The target is phosphoglycerate kinase from Leuconostoc, possibly a single domain of it.

Target sequence: MGLDMYLQTENKQTGKEVIIHSWRKANQIRDWFVRRFNLDPDDQLKIAITRDDLDALTSDIEKVLASHALALELLPTASGFFFGSTDYDGCYFEELRDTRNFLKKEFAYNSDIEHLYYTEWW

Starting nanobody, with both chains numbered sequentially: EVQLVESGGGLVQPGRSLTLSCAASGFLVNKIQMGWYRQAPGKQRELVAAIHNQRTIYADSVKGRFTISRDNAKNSIYLQMNSLRPEDTALYYCAASSGKEKRDYWGQGTQVTVSS

This is the structural model for those sequences.
Amino acid sequence: MGLDMYLQTENKQTGKEVIIHSWRKANQIRDWFVRRFNLDPDDQLKIAITRDDLDALTSDIEKVLASHALALELLPTASGFFFGSTDYDGCYFEELRDTRNFLKKEFAYNSDIEHLYYTEWW
Amino acid sequence: EVQLVESGGGLVQPGRSLTLSCAASGFLVNKIQMGWYRQAPGKQRELVAAIHNQRTIYADSVKGRFTISRDNAKNSIYLQMNSLRPEDTALYYCAASSGKEKRDYWGQGTQVTVSS
Repeated sequence: MGLDMYLQTENKQTGKEVIIHSWRKANQIRDWFVRRFNLDPDDQLKIAITRDDLDALTSDIEKVLASHALALELLPTASGFFFGSTDYDGCYFEELRDTRNFLKKEFAYNSDIEHLYYTEWW
Repeated sequence: EVQLVESGGGLVQPGRSLTLSCAASGFLVNKIQMGWYRQAPGKQRELVAAIHNQRTIYADSVKGRFTISRDNAKNSIYLQMNSLRPEDTALYYCAASSGKEKRDYWGQGTQVTVSS
């Protein structure tokens, strides 16, 4: 049990929701959304987002993967009872690589995505 | 001003039950992470249970024996401790974690002693 995170789409005519990516306890990714949208970090988040938002996330991830010393500045971890480890270790960077790979390969080539949301449950 | 006040500790025999209570003031218990920690003499403080919204987490050593709960009307959390063992002997702390305040809050602790 813990922080579950989703990137999902919604078809506004049918109301159908599709999860296109998920994270578990990726607290640095969650914190990025909190900071970008100036949100209350103690809330359950549901945020309408755009491709530009995800491009900005990709850019920050790529900077940190190119220079790990930037992790604390650009993608700091966030602590909480449900949020997992705050160590800047191999698991932290593997999560960034997995996210970058999704955003640059699967998401970038999918032109059918209309309405994007970041959602979470914790 | 935030305050957390624990109660319900005591001396009990193995196999018995206790309920700990934590009354909170200065914030709403349904808005931030709440939990119970314990610290035995000479050991590090460890998380026992936590609650946020409808989700709970437990240390492996207490799963199936302890239950955390929340009463929003009384602004309190509880720890129901069943089938108590000598190794559960510790000072139990109520804790709150706020990402907005970037701060943890602690009560003074309530002693639980499990002994024959």

All structures and binding outcomes described here are computed predictions, and none comes from an assay.

## Step 1: Q33->E

Binder Q33, in CDR1, rests against target G80, F81, F82 and W122 and hydrogen-bonds to the backbone of both phenylalanines. With glutamate in its place, predicted affinity falls, so the starting sequence remains the working design. The variant cannot be placed reliably on the target. In this sequence, an extra negative charge may be costly near an acidic surface.

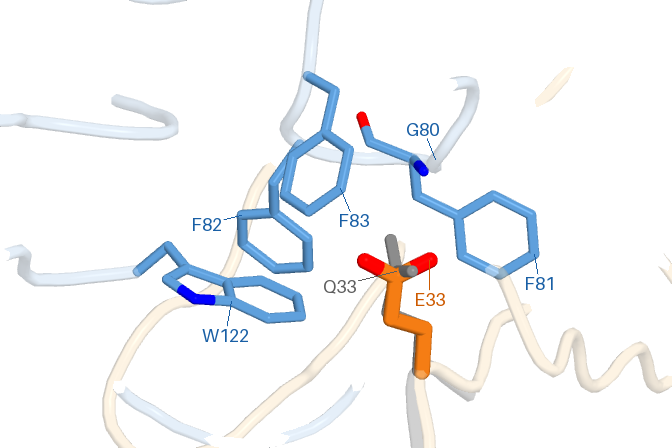
Q33->E overlaid on the earlier pose, with the old side chain gray, the new one orange, and target G80, F81, F82, F83 and W122 blue. Only one of the repeated predictions is pictured each time, with dashes for its possible hydrogen bonds; the discussion ignores those that don't recur across predictions.

## Step 2: K31->N

This edit removes a CDR1 lysine that forms a salt bridge with target D43. The predicted effect is negative, and K31 stays. No dependable binding mode emerges, plausibly because neutral asparagine gives up the attraction to the target's acidic loop.

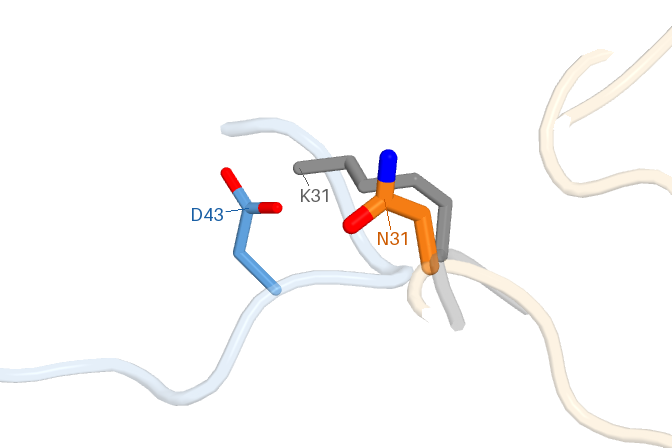
K31->N overlaid on the earlier pose, beside target D43.

## Step 3: D104->Q

Binder D104, in CDR3, has no consistent contact with the target. Glutamine is superior by the score and enters the working design. It only grazes target F81, so the benefit may come mostly from removing a negative charge.

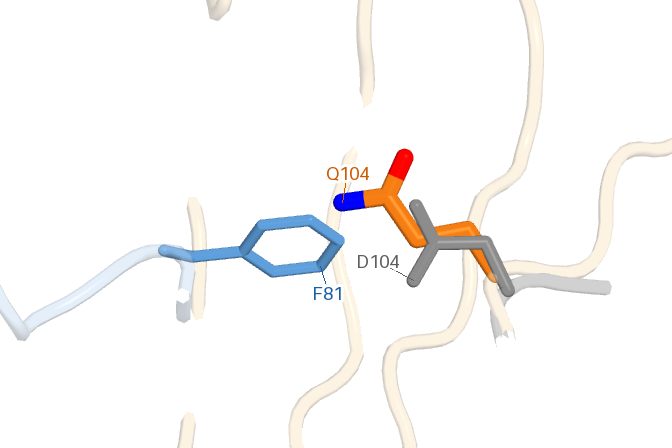
D104->Q with target F81.

## Step 4: G99->Q

The backbone of G99, in CDR3, hydrogen-bonds to target D42. Predicted affinity falls sharply with glutamine, and the edit is dropped. The variant's placement is uncertain. The loop may need glycine's small size or backbone freedom to sit well against the target.

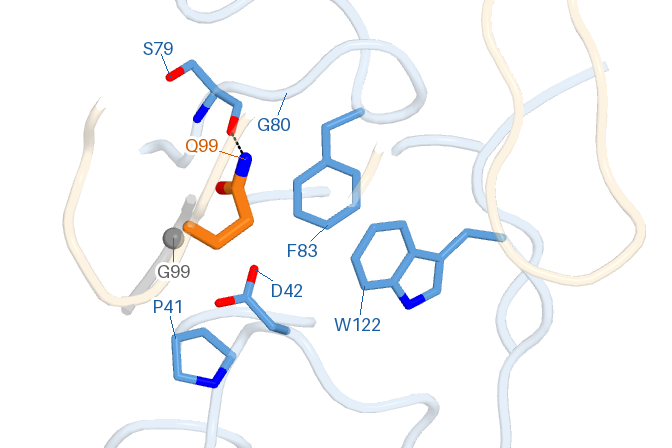
G99->Q among target P41, D42, F83 and W122.

## Step 5: S98->R

Neighboring S98, also in CDR3, lightly touches target D42 in the working design. Arginine is inferior by the score, so serine stays. The model finds no trustworthy pose, which suggests that the added bulk outweighs any attraction to the aspartate.

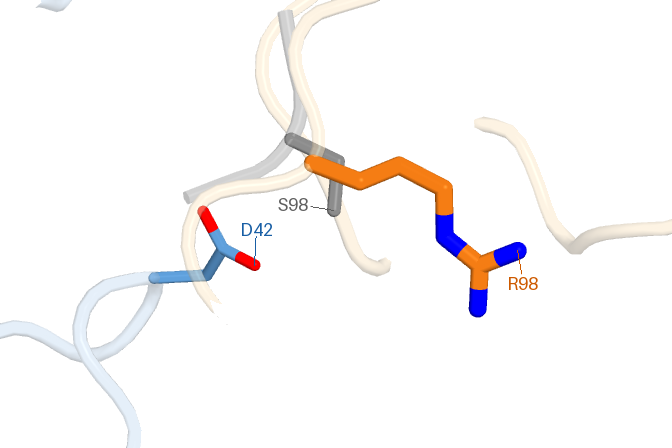
S98->R beside target D42.

## Step 6: A95->D

At the base of CDR3, A95 brushes target F81. Aspartate has a negative predicted effect and is set aside. Its contacts cannot be read reliably, but a carboxylate next to a hydrophobic ring probably loses water without gaining a partner.

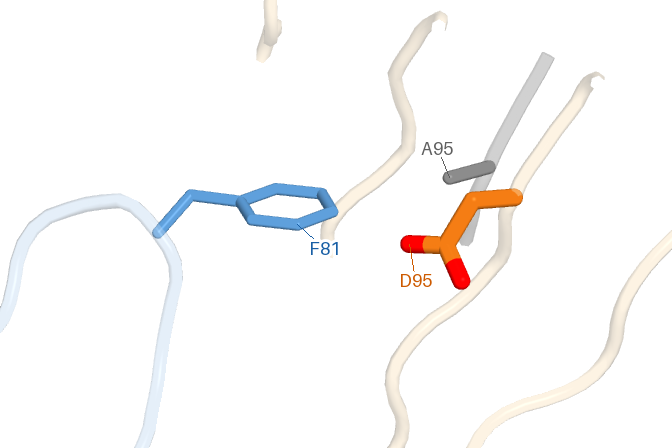
A95->D near target F81.

## Step 7: A96->V

The next CDR3 residue, A96, also makes marginal contact with target F81. Predicted affinity is essentially unchanged with valine, and the working design keeps alanine. Valine touches the ring just as lightly, so its extra carbons seem to add little. Elsewhere, binder I57 gains contact with target F81.

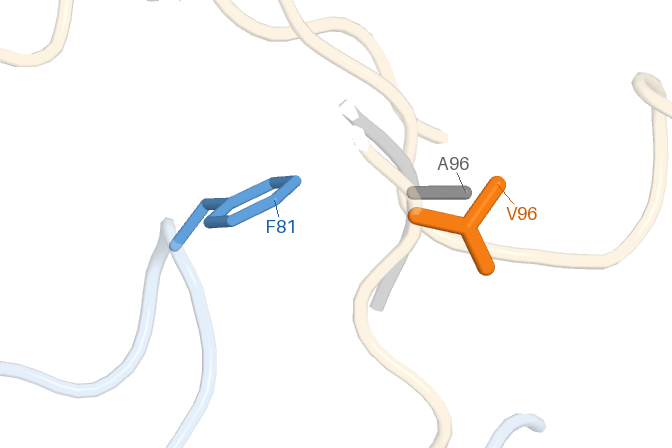
A96->V with target F81.

## Step 8: Q33->E

The edit from step 1 is now made in a design carrying Q104. Binder Q33 still lies against target G80, F81, F82 and W122 and bonds to the phenylalanines' backbone. Predicted affinity rises sharply, and E33 is carried forward.

Glutamate keeps all these contacts, and its carboxylate may be a stronger acceptor for backbone NH groups. Binder K100 also gains a salt bridge with target D40, while binder R55 no longer sits near the like charge of target R24. Only D104->Q separates this variant from that of step 1, so the value of E33 depends on its background. Perhaps the binder accommodates one of these negative charges but not both.

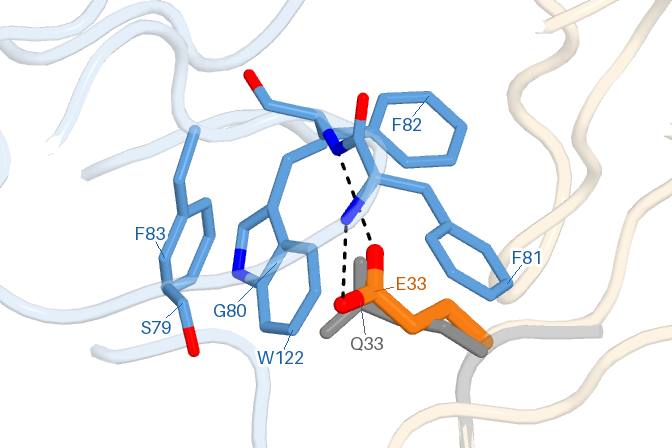
Q33->E with target S79 through F83 and W122.

## Step 9: G99->F

Phenylalanine replaces the CDR3 glycine whose backbone bonds to target D42. The predicted effect is strongly negative, so glycine stays. As with glutamine, no convincing pose results, consistent with a loop that accommodates side chains poorly here.

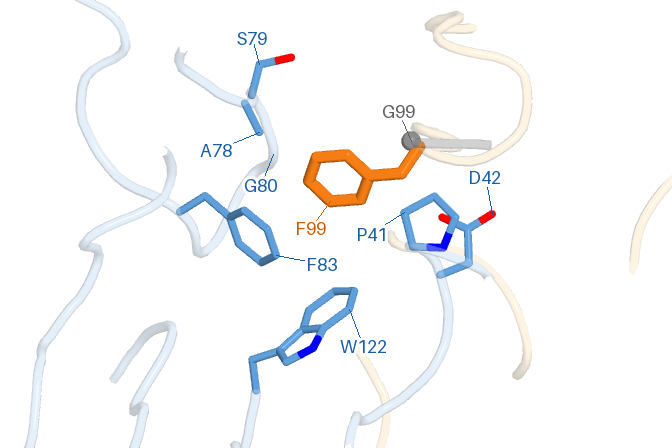
G99->F among target P41, D42, F83 and W122.

## Step 10: E33->D

This edit shortens the CDR1 side chain that contacts target G80, F81, F82 and W122. The variant is far inferior by the score and is discarded. Its binding mode is unresolved. Aspartate has the same charge but one carbon fewer, so it probably cannot reach the backbone of target F81 and F82.

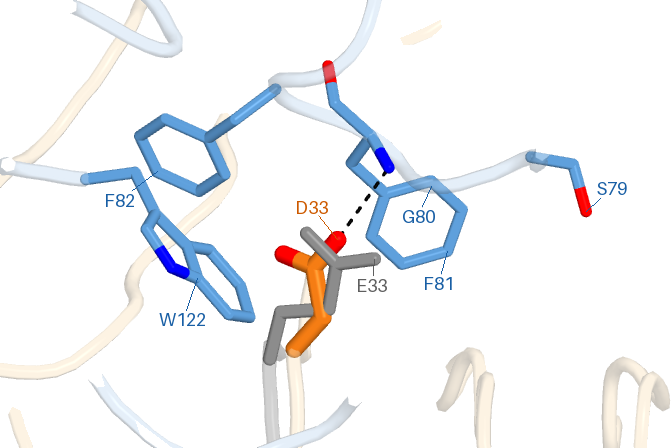
E33->D with target S79 through F82 and W122.

## Step 11: E33->F

The same glutamate, with its packing and its hydrogen bonds to target F81 and F82, gives way to phenylalanine. Predicted affinity falls steeply, and E33 remains. The model cannot settle on a complex. Although the surroundings are aromatic, a phenyl ring cannot replace those hydrogen bonds and may be too large.

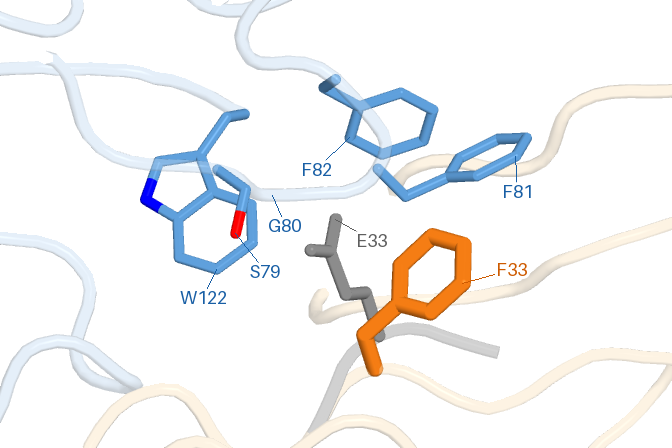
E33->F beside target G80, F81, F82 and W122.

## Step 12: S98->K

In the current working design, S98 of CDR3 hydrogen-bonds to target D42. The predicted effect of lysine is negative, and serine is retained. Lysine only skims the aspartate, and the hydrogen bond is gone. Together with the arginine result, this suggests that a short polar group fits better than a long positive one.

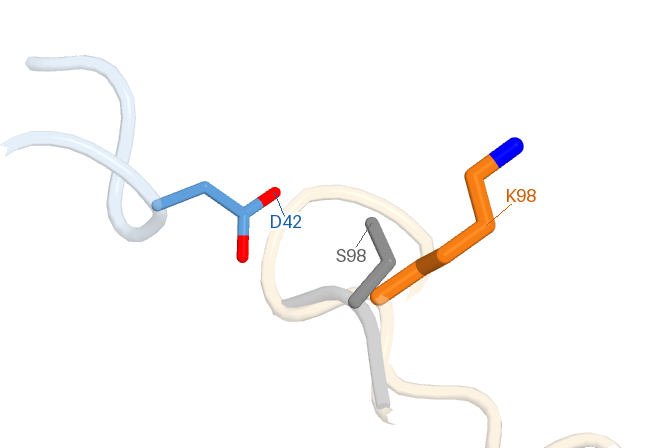
S98->K beside target D42.

## Step 13: R55->K

R55, in CDR2, forms a salt bridge with target D4, bonds to the backbone of target G2 and W121, and leans on target F82, W121 and W122. Predicted affinity rises with lysine, which joins the working design. Lysine makes the same contacts, so they do not explain the gain. Its smaller charged tip may simply fit more easily.

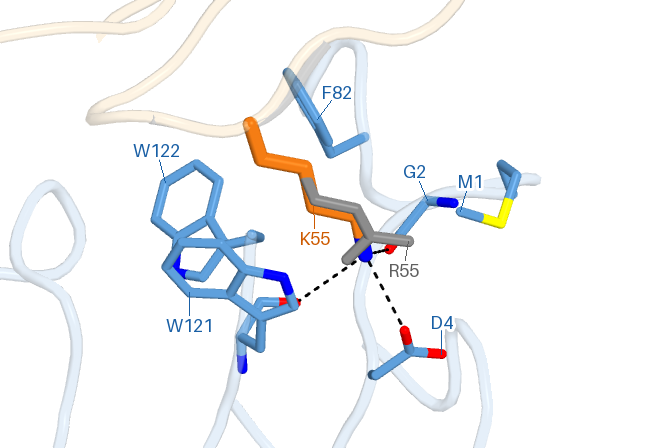
R55->K with target G2, D4, F82, W121 and W122.

## Step 14: T56->M

Binder T56, in CDR2, has only a glancing contact with target F82. Methionine is about equal by the score and is not adopted. It makes no lasting contact, suggesting that this position contributes little to the interface.

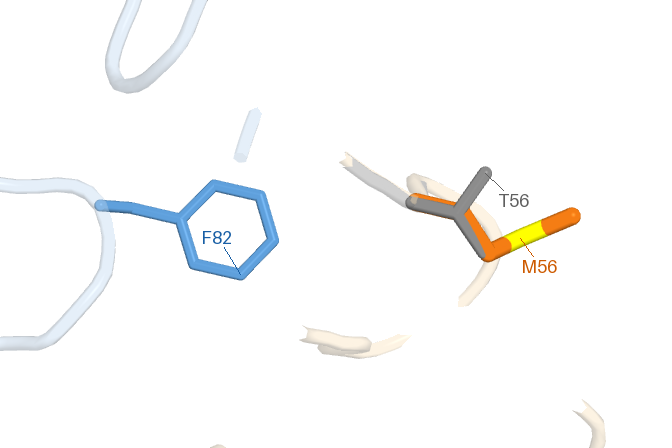
T56->M near target F82.

## Step 15: S97->N

S97, in CDR3, sits against target F81. The predicted effect of asparagine is roughly neutral, and serine stays. Contact with the ring persists, while binder S98 loses its hydrogen bond to target D42 and binder K100 its salt bridge with target D40. Those links may be modest contributors, or their loss may be offset in ways the contacts do not show.

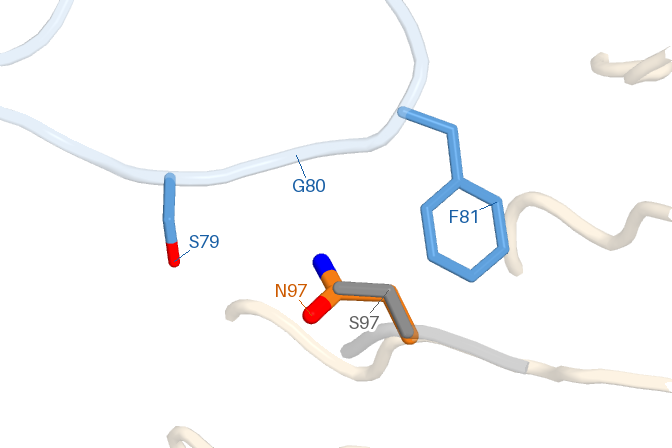
S97->N with target S79, G80 and F81.

## Step 16: G99->K

Lysine now takes the place of the CDR3 glycine that bonds to target D42. Predicted affinity falls, so G99 is kept.

Lysine preserves the backbone bond and adds packing against target P41, F83 and W122. Binder K31 gains salt bridges with target D40 and D43, and binder N53 meets target W121. However, binder H52 loses its bond to the target D42 backbone, and binder I57 and A95 lose their packing against target M1 and F81, respectively. Making room for a side chain appears to shift the binder at a cost that the new contacts do not repay.

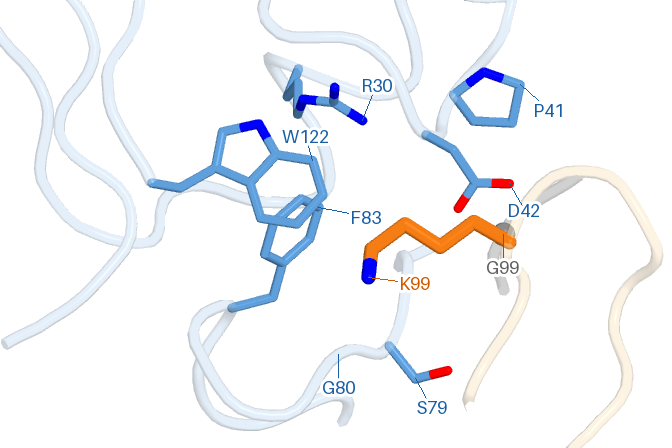
G99->K among target R30, P41, D42, F83 and W122.

## Step 17: I57->E

I57, in CDR2, nestles against target M1 and F82. Glutamate is far inferior by the score and is not kept. It still touches both residues, and adds a hydrogen bond to the target G2 backbone and a salt bridge with target K25. The cost of partly burying a charge among hydrophobic groups likely exceeds these gains.

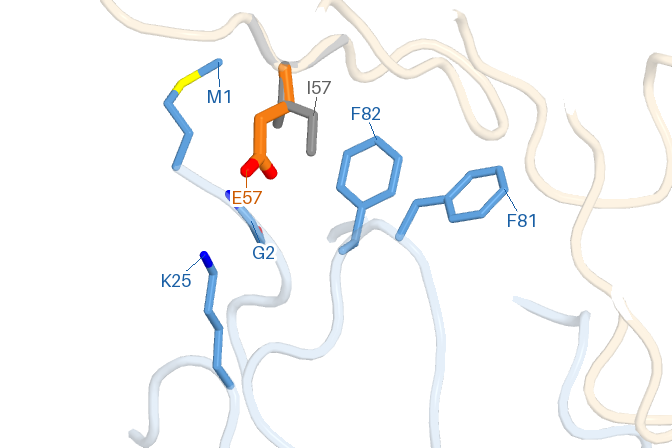
I57->E with target M1, G2, K25, F81 and F82.

## Step 18: I32->E

In CDR1, I32 lies against target D42. Glutamate has a strongly negative predicted effect, leaving isoleucine in place. No reliable pose is available, but repulsion between neighboring carboxylates is a likely cause.

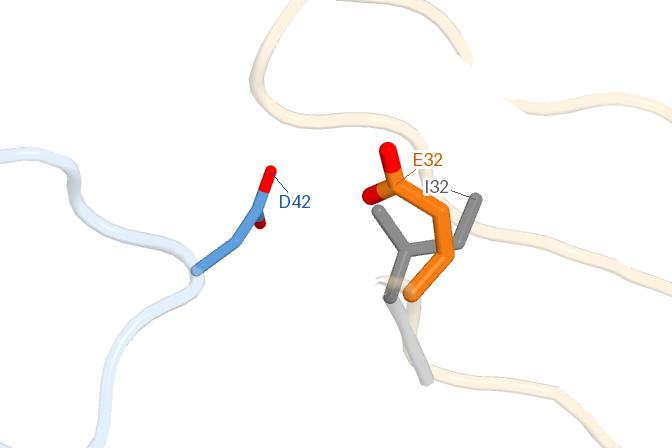
I32->E overlaid on the earlier pose, beside target D42.

## Step 19: I57->F

An aromatic ring replaces the CDR2 isoleucine that contacts target M1 and F82. Predicted affinity falls a long way, and I57 stays. Phenylalanine retains contact with target F82 but loses M1. Binder H52 loses its bond to the target D42 backbone, while binder N53 gains contact with target Q44 and a bond to the target W122 backbone. Taken with step 17, this suggests that the position needs both nonpolar character and a compact shape.

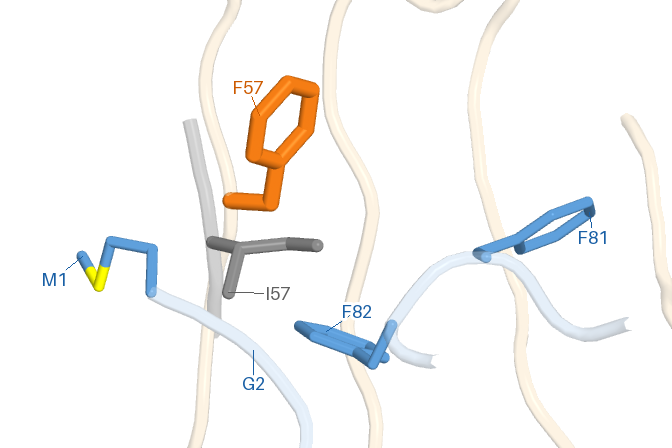
I57->F with target M1, G2, F81 and F82.

## What the predictions favor

The best design in this ranked series carries D104->Q, Q33->E and R55->K. It is far superior to the start by the score, and its interface is predicted with confidence.

Final sequence: EVQLVESGGGLVQPGRSLTLSCAASGFLVNKIEMGWYRQAPGKQRELVAAIHNQKTIYADSVKGRFTISRDNAKNSIYLQMNSLRPEDTALYYCAASSGKEKRQYWGQGTQVTVSS

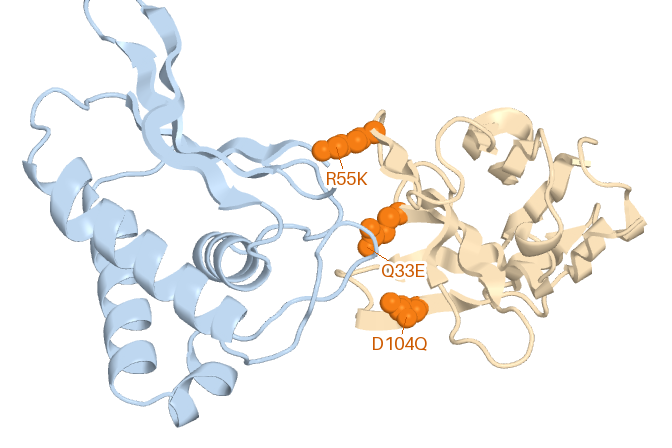
The final complex, with the target pale blue, the binder pale orange, and side chains that differ from the start as orange spheres.

The predictions favor a binder that covers the target's aromatic F81, F82, W121 and W122 while bonding to the nearby backbone. On the binder, that means glutamate at 33, provided 104 is neutral glutamine, along with lysine at 55 to pair with target D4 and a compact hydrophobic isoleucine at 57. Binder Y37, A50, H52 and Q54 also line this patch, although no edit tests them.

Against the target's acidic loop around D42, the modelled preference is for nonpolar I32, small polar S98 and glycine at 99, with binder K100 reaching target D40. Lysine is also preferred to asparagine at binder position 31, though its salt bridge is absent from the final model. The edits tried at binder positions 56, 96 and 97 make little difference.

The predictions disfavor acidic side chains at binder positions 32, 57 and 95, aspartate at 33, phenylalanine at 33 or 57, long basic residues at 98, and every replacement tried for G99.